# Designing a minibinder for a putative Fis-like DNA-binding protein

The target is a putative Fis-like DNA-binding protein from Chromatiaceae, or possibly one domain of it.

Target sequence: MNDGQSSGVPDFQEHEHEHESDQQSSQHPPLRECVRIALRSYLCSMGDHDIQGLYRLVMDEVEQPMLEAVLEHTKGNQCAAAEVLGISRGTLRKKLKKSAGQP

Starting binder: SLESLKRRAGKLLAKFIGALIRVYLLRQLAEELGIMSEEIKEKIKKWEEIAEKADKEQDEVIKEIRKQ

Predicted structure:
């Protein structure tokens, strides 16, 4: 039963990826799977309980890191950030006001 | 109260997803640049810990909801 546990091979598998750059796929499932699993678990756990506003609640949290990352990439250039995001500058400004530490 | 627990469970779900997205964005950045700086590593670990904590807290809150 020792060889069936795969722990006898973990050093081999991690040896391919000693650094954390690209080796995380088996330890870290795809983002969409993590989100799906979390939402499925939440919805199943809530059962018959009334759930309201879930879309907006989740999307507000998703927008924050997306806006942060793109603005860091463009060094605060909102025009460039809007292009990367594929939205208008006006839309970006509205979202930034909404996210400016106010939920 | 049950409403308070339900609200907290939803906020923890959203917090988990937000933290997870930050981890993925940082990993993608490191991958595209071929650089895993100490700053990026520390940010990834920070958000991984936030995600893990939110997940664990959500499990606790849901257990309390099920007791209701």
């Amino acid at each position: 039963m020792n060889d069936g546990q795969s722990s006898g091979v973990p050093d081999f598998q991690e040896h391919e990826h000693e650094h954390e750059s690209d080796q995380q796929s088996s330890q870290h499932p795809p983002l969409r799977e993590c989100v799906r699993i979390a939402l499925r678990s939440y919805l199943c756990s809530m059962g018959d309980h009334d759930i309201q506003g879930l879309y907006r609640l989740v999307m507000d949290e998703v927008e924050q890191p997306m806006l942060e990352a793109v603005l860091e990439h463009t060094k605060g250039n909102q025009c460039a950030a809007a292009e990367v995001l594929g939205i208008s500058r006006g839309t970006l400004r509205k979202k930034l006001k909404k996210s400016a530490g106010q939920p | 109260s049950l409403e308070s627990l339900k609200r907290r469970a939803g906020k923890l779900l959203a917090k988990f997803i937000g933290a997870l997205i930050r981890v993925y964005l940082l990993r993608q950045l490191a991958e595209e640049l071929g650089i895993m700086s100490e700053e990026i590593k520390e940010k990834i670990k920070k958000w991984e810990e936030i995600a893990e904590k939110a997940d664990k807290e959500q499990d606790e809150v849901i257990k309390e909801i099920r007791k209701q």

All structures and effects on binding here are computed predictions, not measurements.

## Helix 1 and its surroundings

What do the binder substitutions A9L and R27Y, both in helix 1, do?

Result: The mutant is predicted to bind far more weakly. A9 only grazes target Y42, while R27 hydrogen-bonds to target H28. Crowding by leucine or loss of that bond could be responsible, but the mutant cannot be placed reliably.

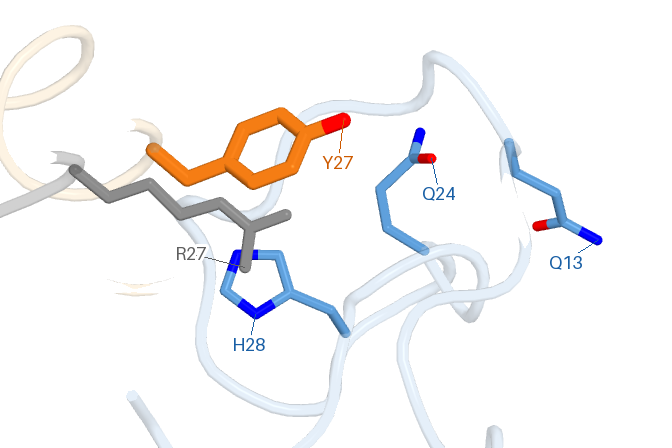
R27Y near target H28, with the old side chain gray, the new one orange and target residues blue. Throughout, dashed lines are the polar contacts of just the one model drawn; the discussion ignores those that don't recur across predictions.

What about L20F and I21V in helix 1, with R66K in helix 2?

Result: These substitutions are expected to hurt. Originally, L20 skims target L31 and C34, I21 nestles against target L31, V62 and P65, and R66 meets target S45. The mutant's position is too uncertain to reveal a cause.

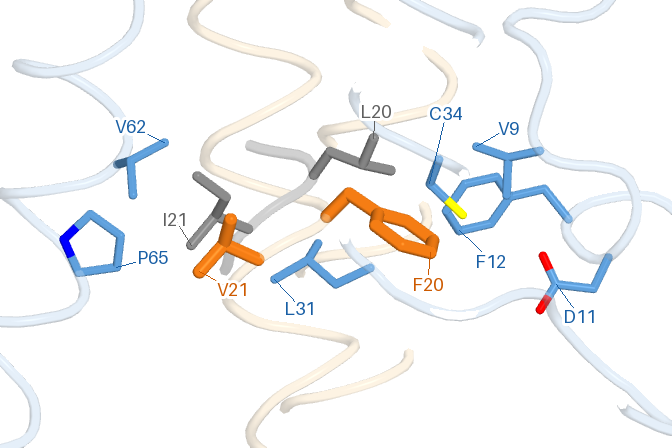
I21V and L20F near target L31, C34, V62 and P65.

What if I21V and R66K come with F16Q instead?

Result: The modelled interface improves greatly, making this the best design so far. V21 keeps isoleucine's partners, while Q16 loosens from target A38 and K66 from target S45. Binder K11, A14 and I17 gain contact with target L57, V58 and L39, respectively, although binder L2 and K6 lose some contacts. Removing the bulky F16 may let the helix settle better.

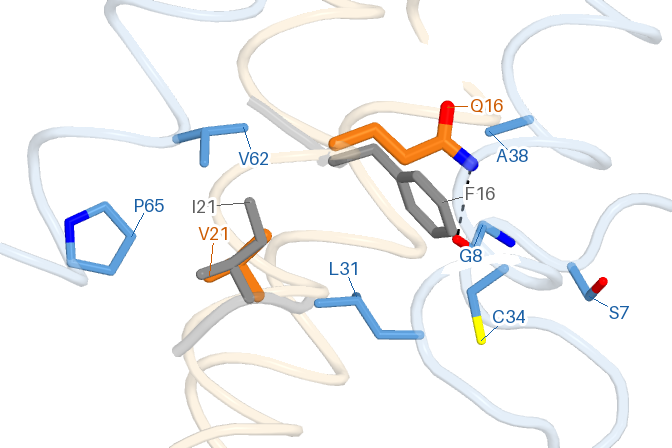
I21V and F16Q near target L31, A38, V62 and P65.

## The flanks of the interface

How do K11N in helix 1 and I65L in helix 2 fare?

Result: They are predicted to diminish binding. The shorter N11 hardly reaches target L57, which lysine rests against. L65 keeps target M46 but loses H49, and binder A14 loses target V58. Both reach and shape may matter.

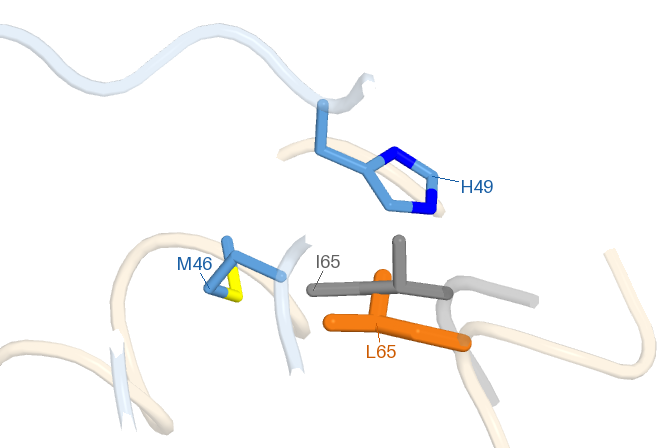
I65L beside target M46 and H49.

What follows from G18R in helix 1 and K43I in helix 2?

Result: The modelled interface deteriorates sharply. G18 lies just off target E61 and P65, whereas K43 has no lasting partner on the target. Arginine may not fit where glycine sits, though no dependable complex emerges to confirm this.

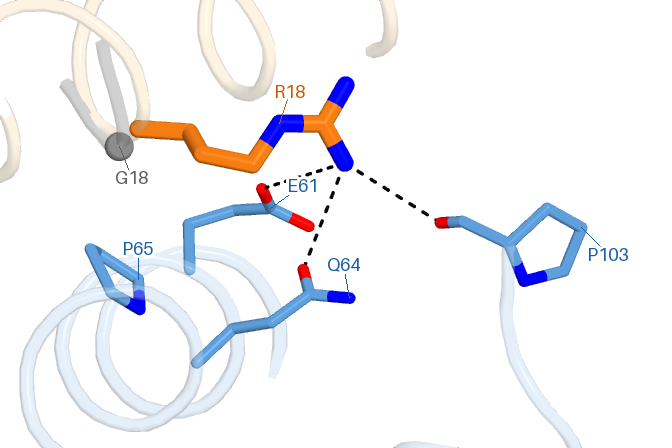
G18R near target E61, Q64 and P65.

What is the effect of L20K in helix 1 with K56D in helix 2?

Result: Predicted binding is much weaker. Position 20 trades target V9 for C34, binder K11 loses target L57, and position 56 stays clear of the target. A charge beside nonpolar C34 may be costly, and a new salt bridge from binder K43 to target E72 does not compensate.

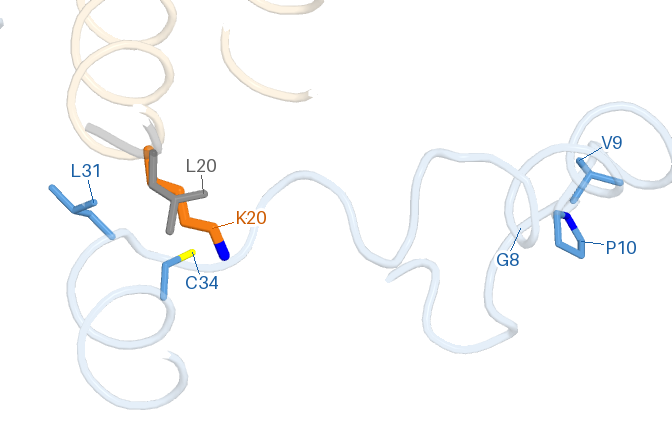
L20K near target V9, L31 and C34.

What happens with K11R and L29K in helix 1, plus K41E and Q58K in helix 2?

Result: This mutant is predicted to bind more tightly and becomes the best design so far. K29 forms a salt bridge with target E72, where leucine has no stable contact. That is a plausible source of the gain, since R11 loosens from target L57, K58 loosens from target Y42, and position 41 remains unengaged.

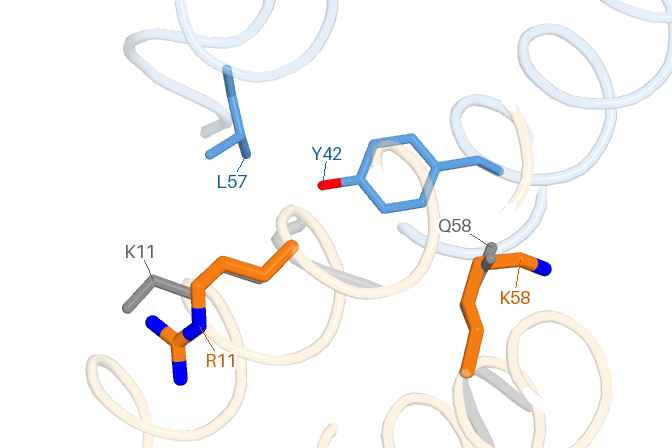
K11R and Q58K beside target L57 and Y42.

## The middle of helix 1

What do R11F, L13V and V23H do alongside I62N in helix 2?

Result: Together they are expected to hurt. The smaller V13 retains target A38 and Y42 but loses L39. N62 hydrogen-bonds to target S45 yet gives up M46, while F11 and H23 merely brush the target. Lost hydrophobic packing may outweigh the polar gains.

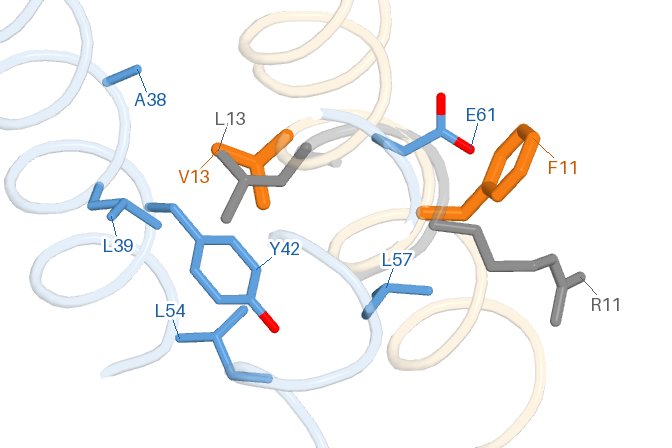
L13V and R11F near target A38, L39, Y42 and L57.

How does helix 1 respond to L13Y, R22L and L25M?

Result: The modelled interface deteriorates badly. L13 normally fits against target A38, L39 and Y42, R22 pairs with target E68, and L25 leans on target P65. Tyrosine may be too large, and leucine cannot form the salt bridge, but the mutant's placement is unreliable.

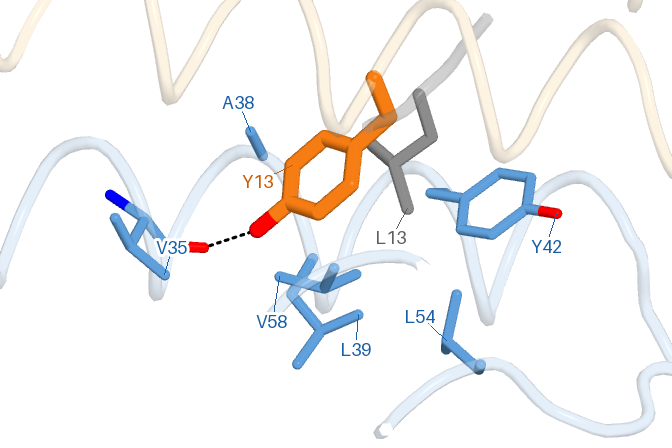
L13Y among target A38, L39 and Y42.

What about V21I, R22G and V23I, with D59N in helix 2?

Result: The mutant is predicted to bind far more weakly. I21 keeps valine's partners, and positions 23 and 59 stay off the target. G22 loses the salt bridge to target E68 and most contact with P65. Glycine also destabilizes helices, making R22G the likeliest cause.

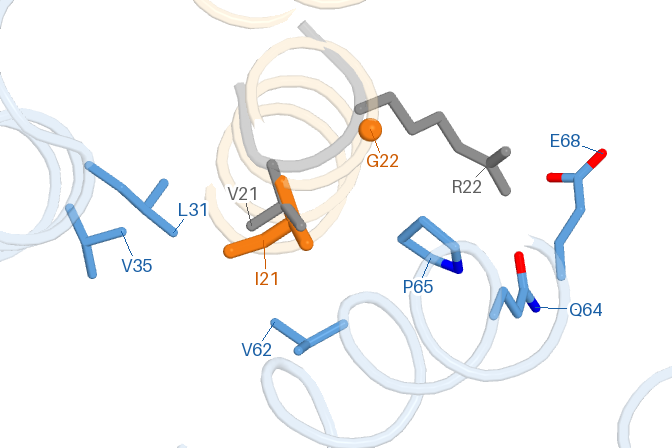
V21I and R22G near target L31, V62, P65 and E68.

## Around target S45 and M46

What comes of K6S in helix 1 and I62R in helix 2?

Result: The pair is predicted to diminish binding. K6 lies against target M46 and H49, whereas the short S6 makes only glancing contacts. R62 keeps target S45 but loses M46, and binder I65 loses target H49. This patch appears less well covered.

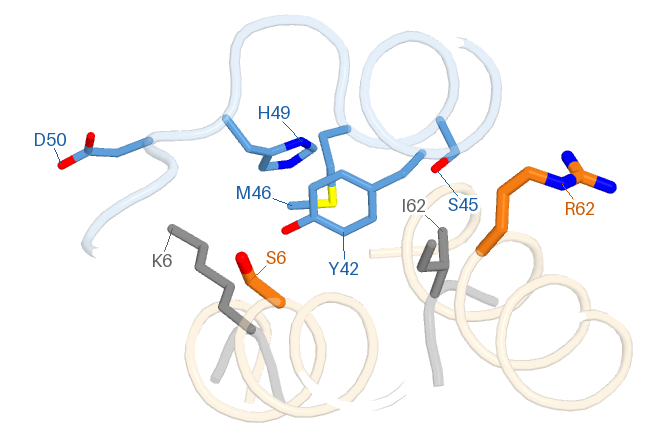
K6S and I62R near target S45, M46 and H49.

And E52V with I62M, both in helix 2?

Result: Predicted binding is about the same, and the mutant is not adopted. M62 keeps target S45 and M46 and adds Y42, but binder I17 loses target L39 and binder I65 loses target M46. Position 52 remains unengaged. Another nonpolar residue seems acceptable at 62.

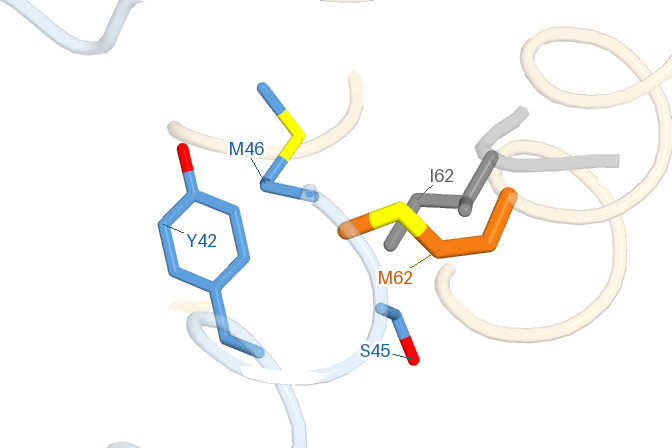
I62M beside target Y42, S45 and M46.

## Facing target L57 and C34

What do A14Y, V23W and E31K in helix 1 do with E52N in helix 2?

Result: They are expected to hurt severely. A14 sits against target L57, V58 and E61, while the other replaced residues lack consistent target contacts. Tyrosine probably overfills alanine's space, although the complex is too uncertain to show it.

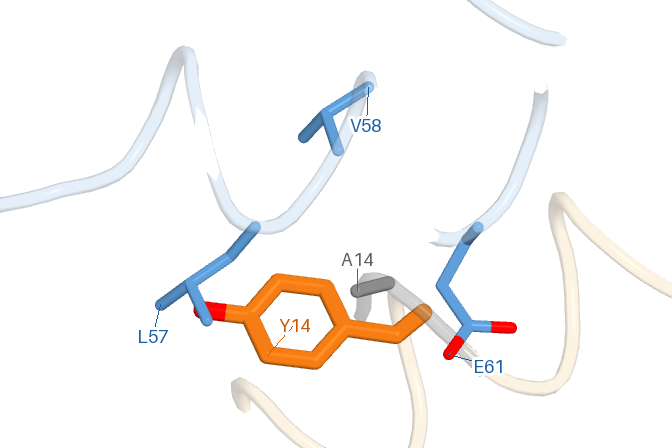
A14Y beside target L57, V58 and E61.

How do R11K and L20F in helix 1 fare?

Result: They are predicted to boost binding, giving a new best design so far. K11 regains its hold on target L57, and F20 rests against target C34, which leucine only skims. L20F also appears in the earlier mutant that retains F16, one helical turn away, and is predicted to bind more weakly. Perhaps Q16 leaves room for the ring, but neither mutant isolates L20F.

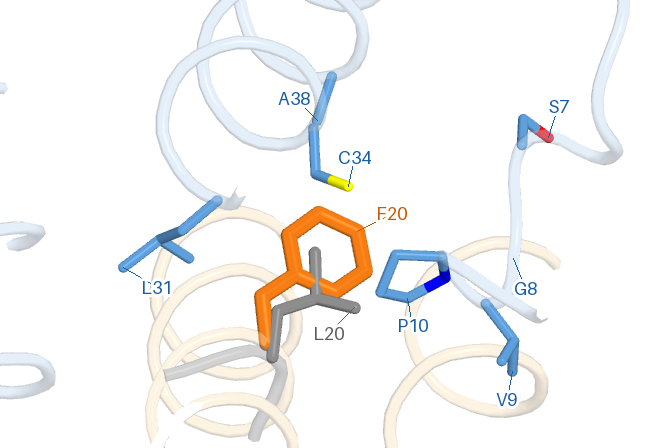
L20F near target L31, C34 and A38.

What about E48R, E52D and D55G in helix 2?

Result: The modelled interface is essentially unchanged, so these substitutions are left behind. None of these positions holds a contact with the target before or after, which may explain the tolerance. Binder K58 moves closer to target Y42 without evident benefit.

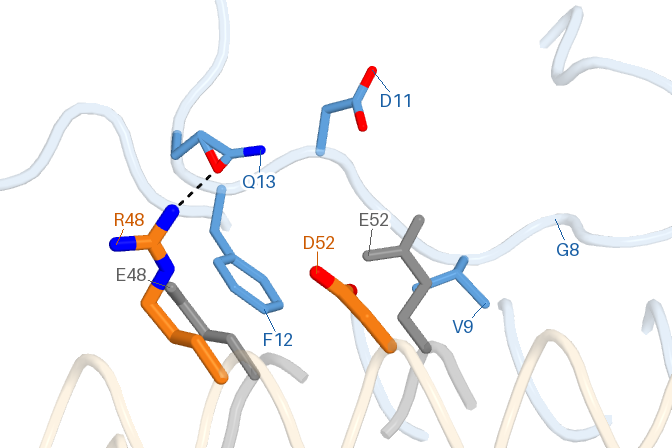
E48R and E52D, shown with target D11, F12 and Q13.

What happens with A14K, F20H and K29A, all in helix 1?

Result: Predicted binding falls steeply. The substitutions put a long, charged side chain in A14's tight space, make the ring beside target C34 more polar, and remove the partner of target E72. Any could contribute, and the mutant has no trustworthy placement.

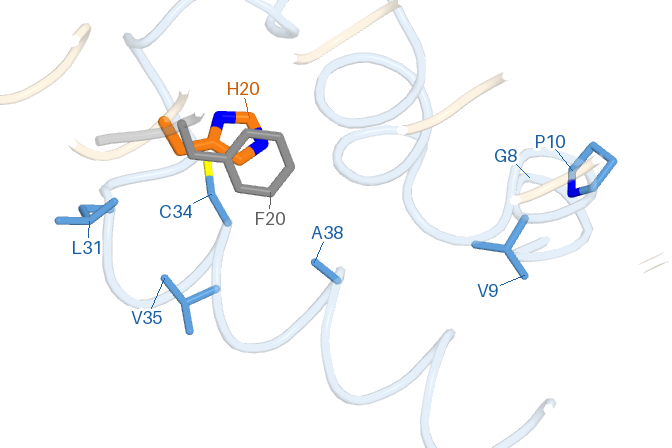
F20H near target L31, C34 and V35.

## What this target wants

The best design overall carries F16Q, L20F, I21V, L29K, K41E, Q58K and R66K, with K11 restored. It is predicted to bind far more tightly than the starting binder, with a confidently modelled interface.

Final binder: SLESLKRRAGKLLAKQIGAFVRVYLLRQKAEELGIMSEEIEEKIKKWEEIAEKADKEKDEVIKEIKKQ

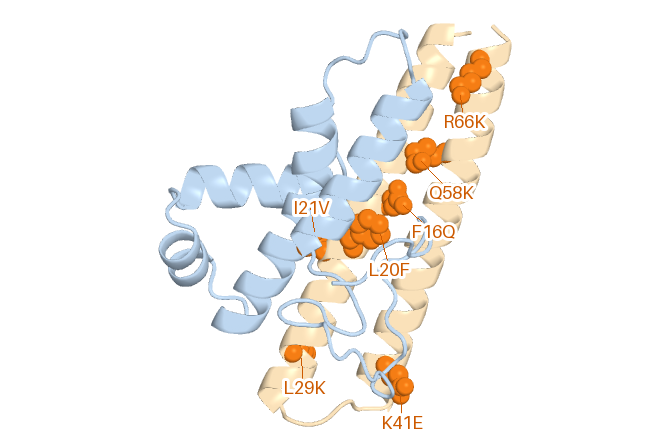
The final complex, with the target pale blue, the binder pale orange and side chains that differ from the start as orange spheres.

The predictions favor a hydrophobic face on binder helix 1: L13 against target A38 and Y42, I17 against target V35, L39 and V58, and V21 against target L31, V62 and P65. They favor small residues at 14 and 18, and glutamine at 16 alongside phenylalanine at 20.

Around this core, they favor binder K6, R22 and K29 pairing with target D50, E68 and E72, respectively, and binder K11 lying against target L57. Helix 2 covers target S45, M46 and H49 with isoleucine or methionine at binder position 62 and isoleucine at 65.

The predictions argue against bulk at 14 or 18, resizing L13, polar residues at 20 or 62, and removing R22. These substitutions all come in combinations, so their individual effects remain inferences.